# Editing a minibinder against a Solanum pentatricopeptide repeat protein

The target is a pentatricopeptide repeat-containing protein from Solanum, and the sequence used here may be just one domain of it.

Target sequence: MEKRISRKARTAYASLISLHTNLQNKDEVFRIWKEMKSIFRKVNDIEYSCIISSLLKQGEFGEAMNLYSEWEAVSVTKDTRIANLILAAYIKPK

The site is mostly helical. Target residues F61, M65, Y68, A83, I86, L87, Y90 and I91 offer a largely hydrophobic surface, accompanied by the charged or polar E72, K78, D79, T80 and N84. The binder is a 63-residue minibinder that meets this site with two helices.

Starting design: MSDLEMMIDMARRVLRNLEEARARLIRKIRADPGDYRARARFAYVLRQYRIYSIALKKFLAQQ

Predicted structure:
């Protein structure tokens, strides 16, 4: 029950980030991200992908790179999905 | 680490992953030559490898 509730809450925050990304509300996206980090003990790879994707769509490459460094410092996985997101955005600037 | 150094590291990781995917897909296609999904994914992997190989070379030239 508690894990399912946590998963639903994470999904709701991801939806809010997506909504404000589409509205180009950079400040609100960052506020939602900070709130997520304060509420959840651990932020998963999925949530990092969500915020990094949002920042890339808004042209905030520097902030995306900062979050990549943060994720890499705490991650023990060899998952390349986030690296691929950043590279694809950099190579395809439109 | 600088942004350029981070991009080089990212490209190397993605290329290694694509090499591993290519090897797996070759085995899968050999076992079932009619696997159209595996063949389409193989073509995609080859295109991505070329793109990121070119990108890595450009990053290294900027050092």
């Amino acid at each position: 029950m508690e894990k399912r509730i946590s998963r639903k809450a994470r999904t709701a925050y991801a939806s809010l980030i997506s909504l404000h990304t589409n509205l180009q509300n950079k400040d609100e996206v960052f506020r939602i991200w900070k709130e997520m980090k304060s509420i959840f003990r651990k932020v998963n790879d999925i949530e990092y992908s969500c915020i990094i994707s949002s920042l890339l769509k808004q042209g905030e490459f520097g902030e995306a790179m900062n979050l990549y460094s943060e994720w890499e410092a705490v991650s023990v996985t060899k998952d390349t999905r986030i690296a691929n997101l950043i590279l694809a955005a950099y190579i395809k600037p439109k | 680490m600088s942004d350029l150094e981070m991009m080089i590291d990212m490209a190397r990781r993605v290329l290694r992953n694509l090499e591993e995917a290519r090897a797996r897909l070759i085995r899968k296609i050999r076992a079932d030559p009619g696997d159209y999904r595996a063949r389409a994914r193989f073509a995609y992997v080859l295109r991505q490898y070329r793109i990121y190989s070119i990108a890595l070379k450009k990053f290294l030239a900027q050092q």

All structures and binding outcomes here are computed predictions, not measurements. Each round edits the binder and compares it with the reference, the best design so far.

Round 1. How does Y52A, in helix 2, change predicted binding? Result: It erodes binding. The binder's tyrosine lies against target L87 and I91 and hydrogen-bonds to target N84, whereas alanine only grazes N84 and L87. Binder Q48 picks up a hydrogen bond to target N84, but this apparently cannot make up for the missing ring. The starting design remains the reference.

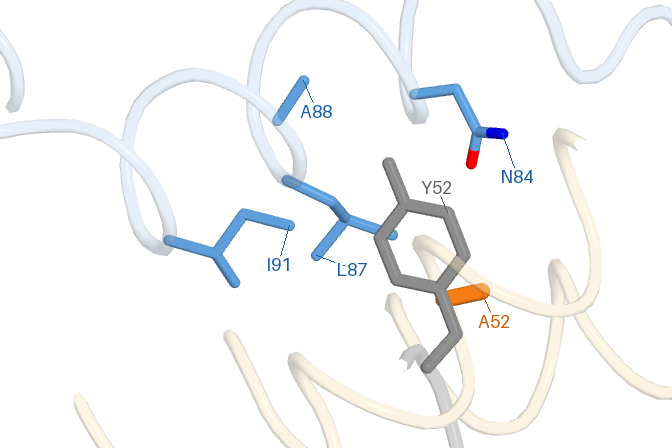
Y52A beside target N84, L87, A88 and I91, with the old side chain in gray, the new one in orange and target residues in blue. These views use one predicted model apiece and draw its polar contacts as dashes; only those that persist from model to model count as bonds in the text.

Round 2. Is binding lost with Y52E? Result: Yes, predicted binding declines sharply. The variant cannot be placed reliably on the target, so its contacts are unknown. Glutamate removes the ring and would put a charge beside target L87 and I91, a likely penalty because hydrophobic neighbors cannot replace the water around a charged group.

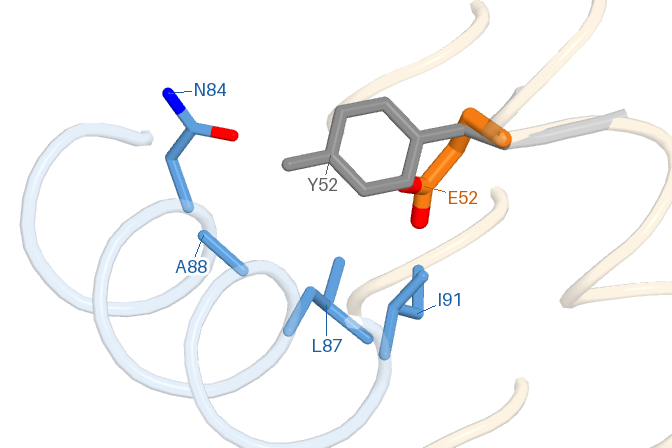
Y52E laid onto the reference pose, near target N84, L87, A88 and I91.

Round 3. Would the binder bind better or worse after A21K, in helix 1? Result: Better, according to the prediction. Neither alanine nor lysine keeps a consistent contact with the target, so the contacts do not explain the gain. A21K is carried into the new reference.

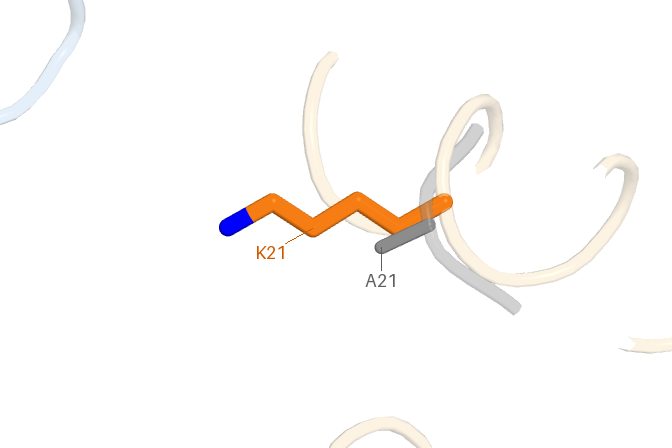
A21K, with no target residue near enough to be drawn.

Round 4. Is the M7I/K21R/Y52F/Q62E variant expected to keep, gain or lose binding? Result: It is likely to gain binding. The pose shifts. In helix 1, I7 keeps methionine's contacts with target F61 and Y90 but drops M65 and L87, while R21 adds a hydrogen bond to the backbone of target K78. In helix 2, F52 rests on target A83 and L87, where tyrosine covered L87 and I91, and E62 just reaches target I91. Binder L18 also settles against target T80. No single edit can take the credit, and all four enter the reference.

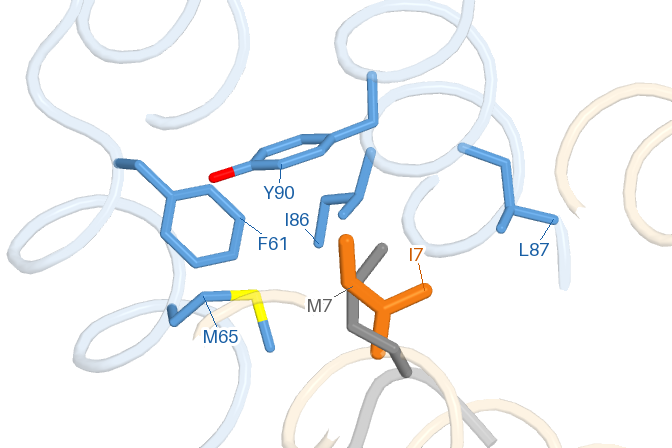
M7I among target F61, M65, I86, L87 and Y90.

Round 5. Does D3N/N17T/L18Q/I51P weaken binding? Result: Yes, it is predicted to. As the pose shifts, binder position 3 moves from target F61 and Y90 to M65, and positions 17 and 18 give up their packing against target K78 and T80. Position 51 loses a faint contact with target N84, and proline there may distort helix 2. The hydrogen bonds from binder R21 and Y44 also disappear. The causes cannot be separated, and the reference stands.

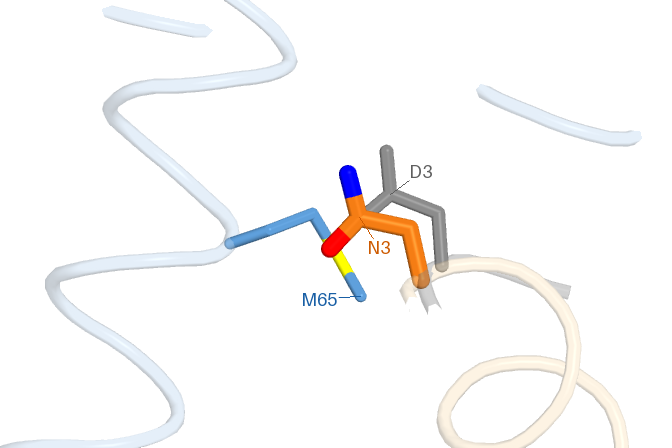
D3N near target M65, with the previous binder laid onto the new pose.

Round 6. If we introduce D3S/I7T/V14M/K58R, should we expect the binder to improve? Result: No, expect a steep decline. No dependable pose emerges. In the reference, binder D3 and I7 both lie against target F61 and Y90, while V14 and K58 make only glancing contacts. A smaller, more polar threonine may suit those aromatic rings poorly, though any of the four edits could contribute.

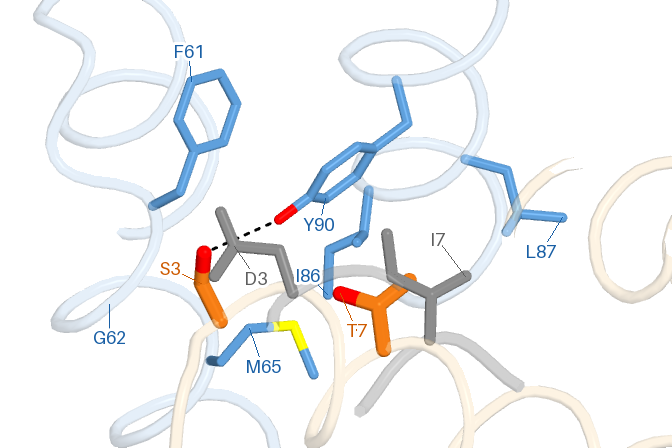
I7T and D3S near target F61, M65, L87 and Y90.

Round 7. How does M10F, in helix 1, change predicted binding? Result: It erodes binding severely. Binder M10 nestles among target M65, Y68, A83, I86 and L87, and with phenylalanine the binder's placement becomes uncertain. Both side chains are hydrophobic, which points to shape as the problem: methionine can probably bend into a space that a rigid ring cannot fit.

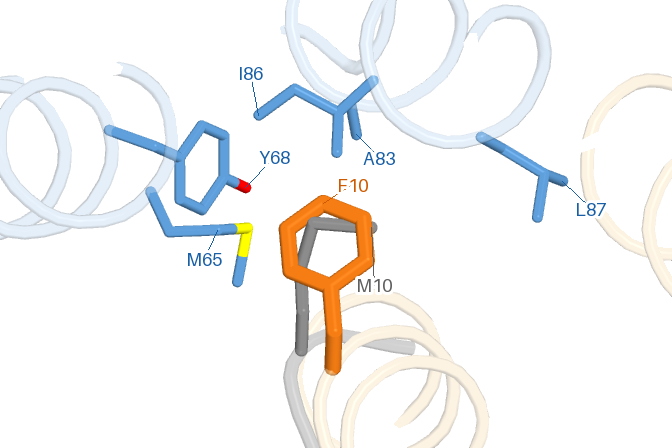
M10F among target M65, Y68, A83, I86 and L87.

Round 8. Is binding lost with V14F/Y44D/F52I/E62V? Result: Yes, predicted binding falls a long way. There is no trustworthy pose to inspect. The edits add bulk at binder position 14 near target Y68, T80 and A83, remove the tyrosine that hydrogen-bonds to target D79, and replace the ring lying on target A83 and L87. Any of these could hurt, while binder E62 has only a slight contact to lose.

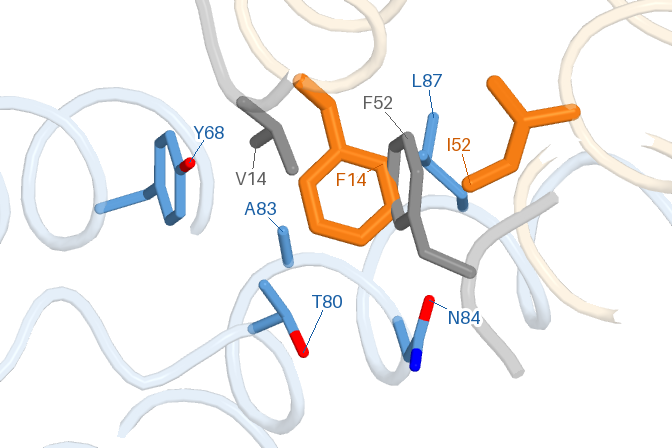
V14F and F52I with target Y68, T80, A83, N84 and L87.

Round 9. Would the binder bind better or worse after D3L? Result: Neither, predicted binding is similar. Near the start of helix 1, leucine sits against target F61 and Y90 as aspartate does, but cannot hydrogen-bond to Y90. Binder L56 also loses contact with target L87. The hydrogen bond seems dispensable, or perhaps leucine's hydrophobic surface compensates. The reference keeps D3.

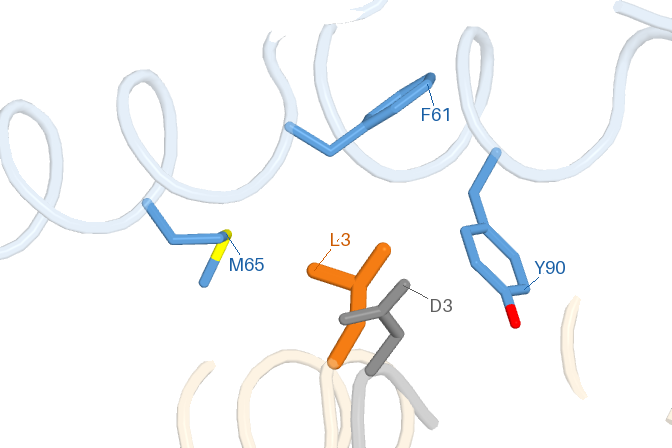
D3L beside target F61, M65 and Y90.

Round 10. Is the R13K variant expected to keep, gain or lose binding? Result: It is likely to lose some binding. Binder R13, in helix 1, lies against target E72 and forms a salt bridge with it, while lysine hardly reaches it. The charge is unchanged, so arginine's extra length and broad hydrogen-bonding tip probably matter.

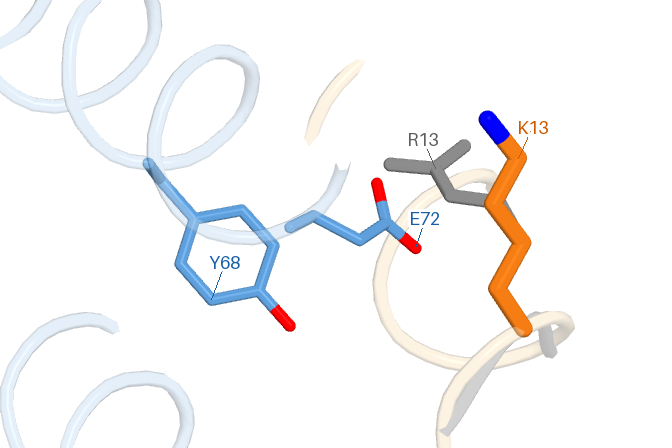
R13K with target Y68 and E72.

Round 11. Does D3L/M10R/A55N/E62V weaken binding? Result: Yes, greatly, in the prediction. The variant finds no convincing pose. D3L alone is neutral, and binder E62 only brushes target I91, which leaves two likelier suspects. M10R would push a charge into the hydrophobic patch around target M65 and I86, and A55N would set a polar group against target L87. Neither is tested alone.

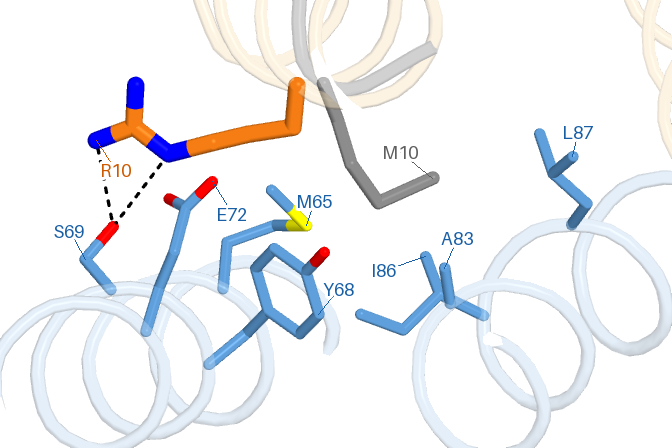
M10R near target M65, Y68, E72, A83, I86 and L87.

Round 12. If we introduce R13H, should we expect the binder to improve? Result: No, expect a large decline. The binder no longer has a well-defined position on the target. Histidine is shorter than arginine and mostly uncharged at neutral pH, so it is unlikely to sustain the salt bridge to target E72.

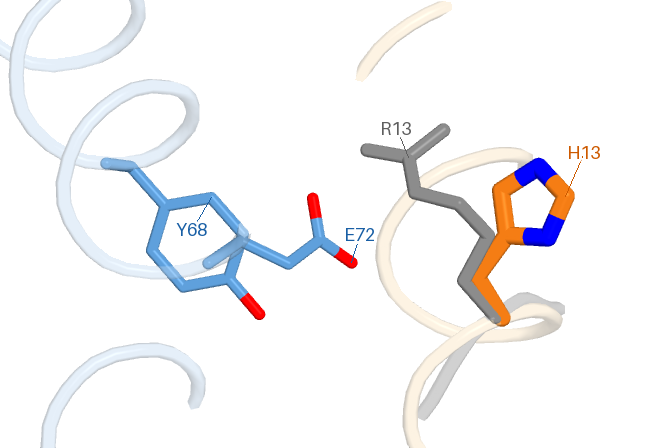
R13H laid onto the reference pose, beside target Y68 and E72.

Round 13. How does F52S change predicted binding? Result: It erodes binding heavily. Phenylalanine covers target A83 and L87, whereas serine merely skims target T80 and N84. Binder Q48 gains a hydrogen bond to target T80, but binder R21 and Y44 lose theirs to target K78 and D79. Together with the alanine and glutamate results, this suggests that position 52 needs a large hydrophobic face.

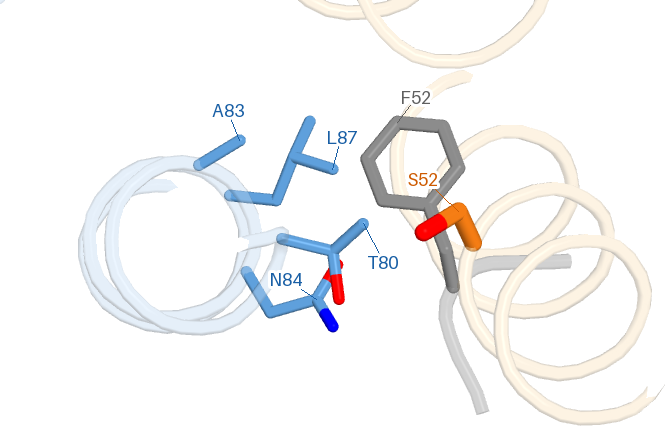
F52S near target T80, A83, N84 and L87.

Round 14. Is binding lost with R13M? Result: Yes, predicted binding drops steeply. The pose is too uncertain to read. Methionine is long and flexible, but has no charge to pair with target E72. Since lysine costs less than either histidine or methionine, positive charge seems to supply part of arginine's value, and geometry the rest.

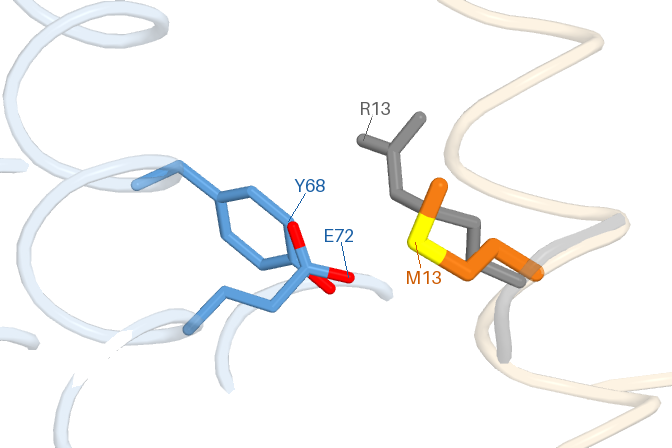
R13M laid onto the reference pose, with target Y68 and E72.

Round 15. Would the binder bind better or worse after I7F/R13A/Q48H/K58Y? Result: Far worse, by prediction. No reliable complex emerges. Alanine cannot form the salt bridge to target E72, so the outcome fits the other edits at position 13. However, F7 might also crowd target F61 and Y90, and H48 might disturb glutamine's packing against target T80. Binder K58 has only a marginal contact to begin with.

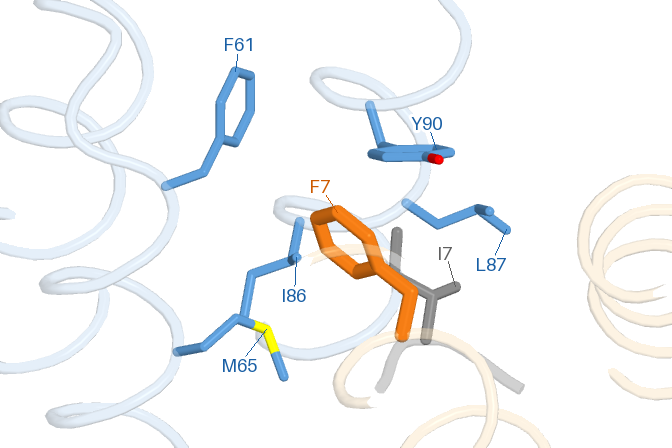
I7F among target F61, M65, I86, L87 and Y90.

Round 16. Is the A11I variant expected to keep, gain or lose binding? Result: It is likely to gain binding. Alanine at this helix 1 position makes no lasting target contact, and isoleucine only brushes target L87. Around it, binder I7 gains contact with target L87, and binder Y44 and Q48 both hydrogen-bond to target T80. In exchange, Y44 leaves target D79, and binder D3 and M10 stop packing against target Y90 and L87, respectively. The benefit may therefore come indirectly, from a resettling of the interface. A11I joins the reference.

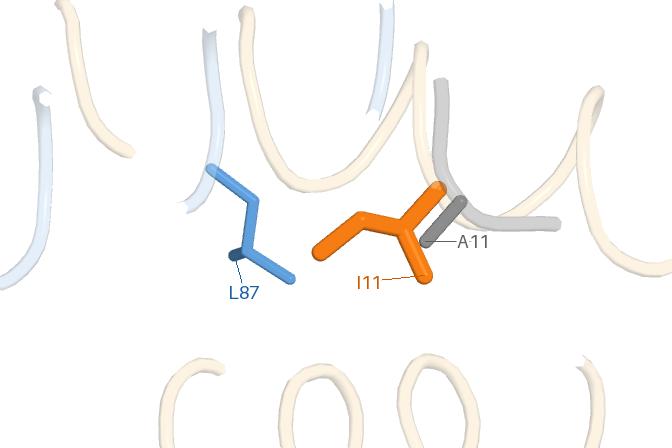
A11I beside target L87.

Round 17. Does L4F, in helix 1, weaken binding? Result: Yes, the predicted loss is large. Leucine and phenylalanine both make only light contact with target Y90. Binder I7 loses its packing against target L87, while binder F52 gains some against target T80. These modest changes do not explain so large a drop, and L4 stays.

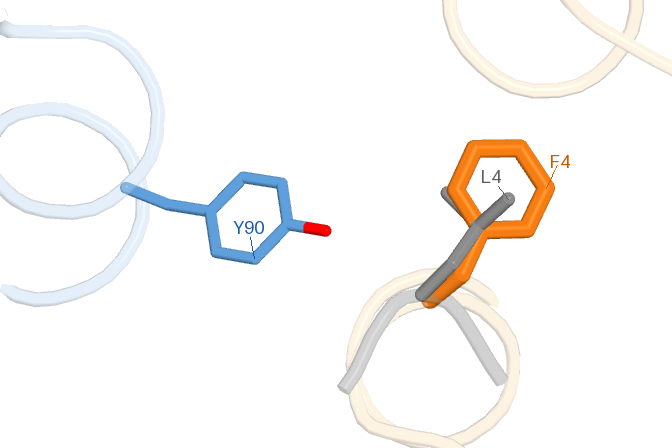
L4F beside target Y90.

Round 18. If we introduce I7V/R13H/V14W/F59W, should we expect the binder to improve? Result: No, expect a major decline. Binder W14 makes fuller contact than valine, lying against target D79, T80 and A83 and hydrogen-bonding to target Y68. Binder W59 keeps target Y90 but trades L87 for P93. Meanwhile, V7 loses isoleucine's packing against target F61, L87 and Y90, H13 offers target E72 a hydrogen bond in place of the salt bridge, and binder M10 leaves target M65. The new contacts apparently cannot repay these losses, and the reference is unchanged.

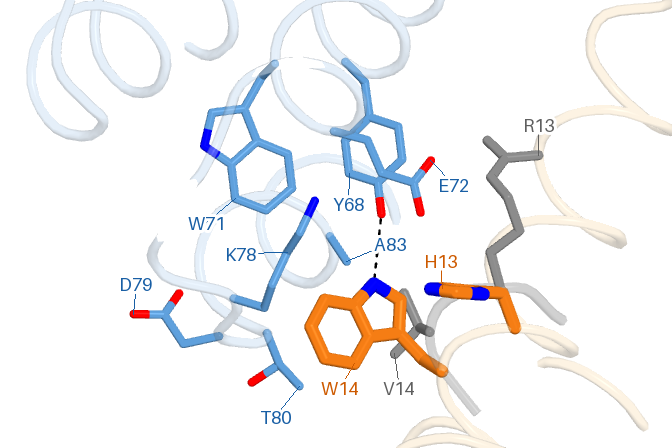
V14W and R13H near target Y68, E72, D79, T80 and A83.

The best design overall comes from round 16 and is predicted to bind far better than the start. It carries M7I/A11I/A21R/Y52F/Q62E.

Final design: MSDLEMIIDMIRRVLRNLEERRARLIRKIRADPGDYRARARFAYVLRQYRIFSIALKKFLAEQ

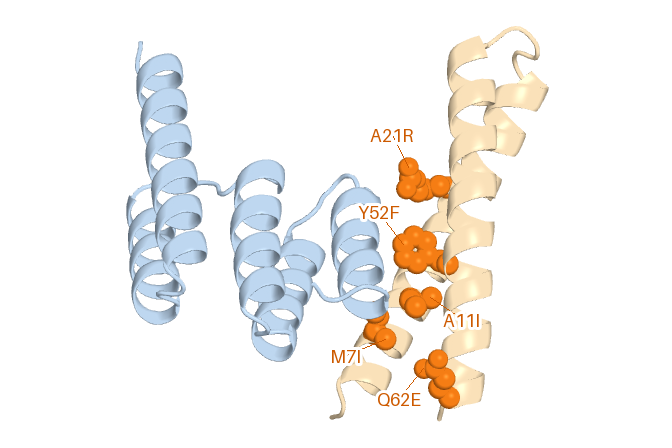
The final complex, with the target in pale blue, the binder in pale orange and side chains that differ from the start as orange spheres.

What does this target want from a binder? The predictions favor well-fitted hydrophobic side chains on both helices. On helix 1, M6 and I7 cover the region around target F61, and a flexible M10 fits among target M65, Y68, A83 and I86. On helix 2, an aromatic ring at position 52 joins A55 and F59 around target L87. Isoleucine is preferred to alanine at binder position 11, despite its light contact.

Among polar contacts, the clearest preference is arginine at binder position 13, paired with target E72. The final model also has binder N17 and L18 against target K78 and T80, and binder Y44 and Q48 hydrogen-bonded to target T80, though none of these is tested alone. Binder position 21 favors lysine over alanine for unclear reasons, with arginine there in the final design, and position 3 accepts either aspartate or leucine.

The predictions argue against small or charged replacements for the ring at binder position 52, against phenylalanine at positions 4 and 10, and against replacing R13, even with lysine.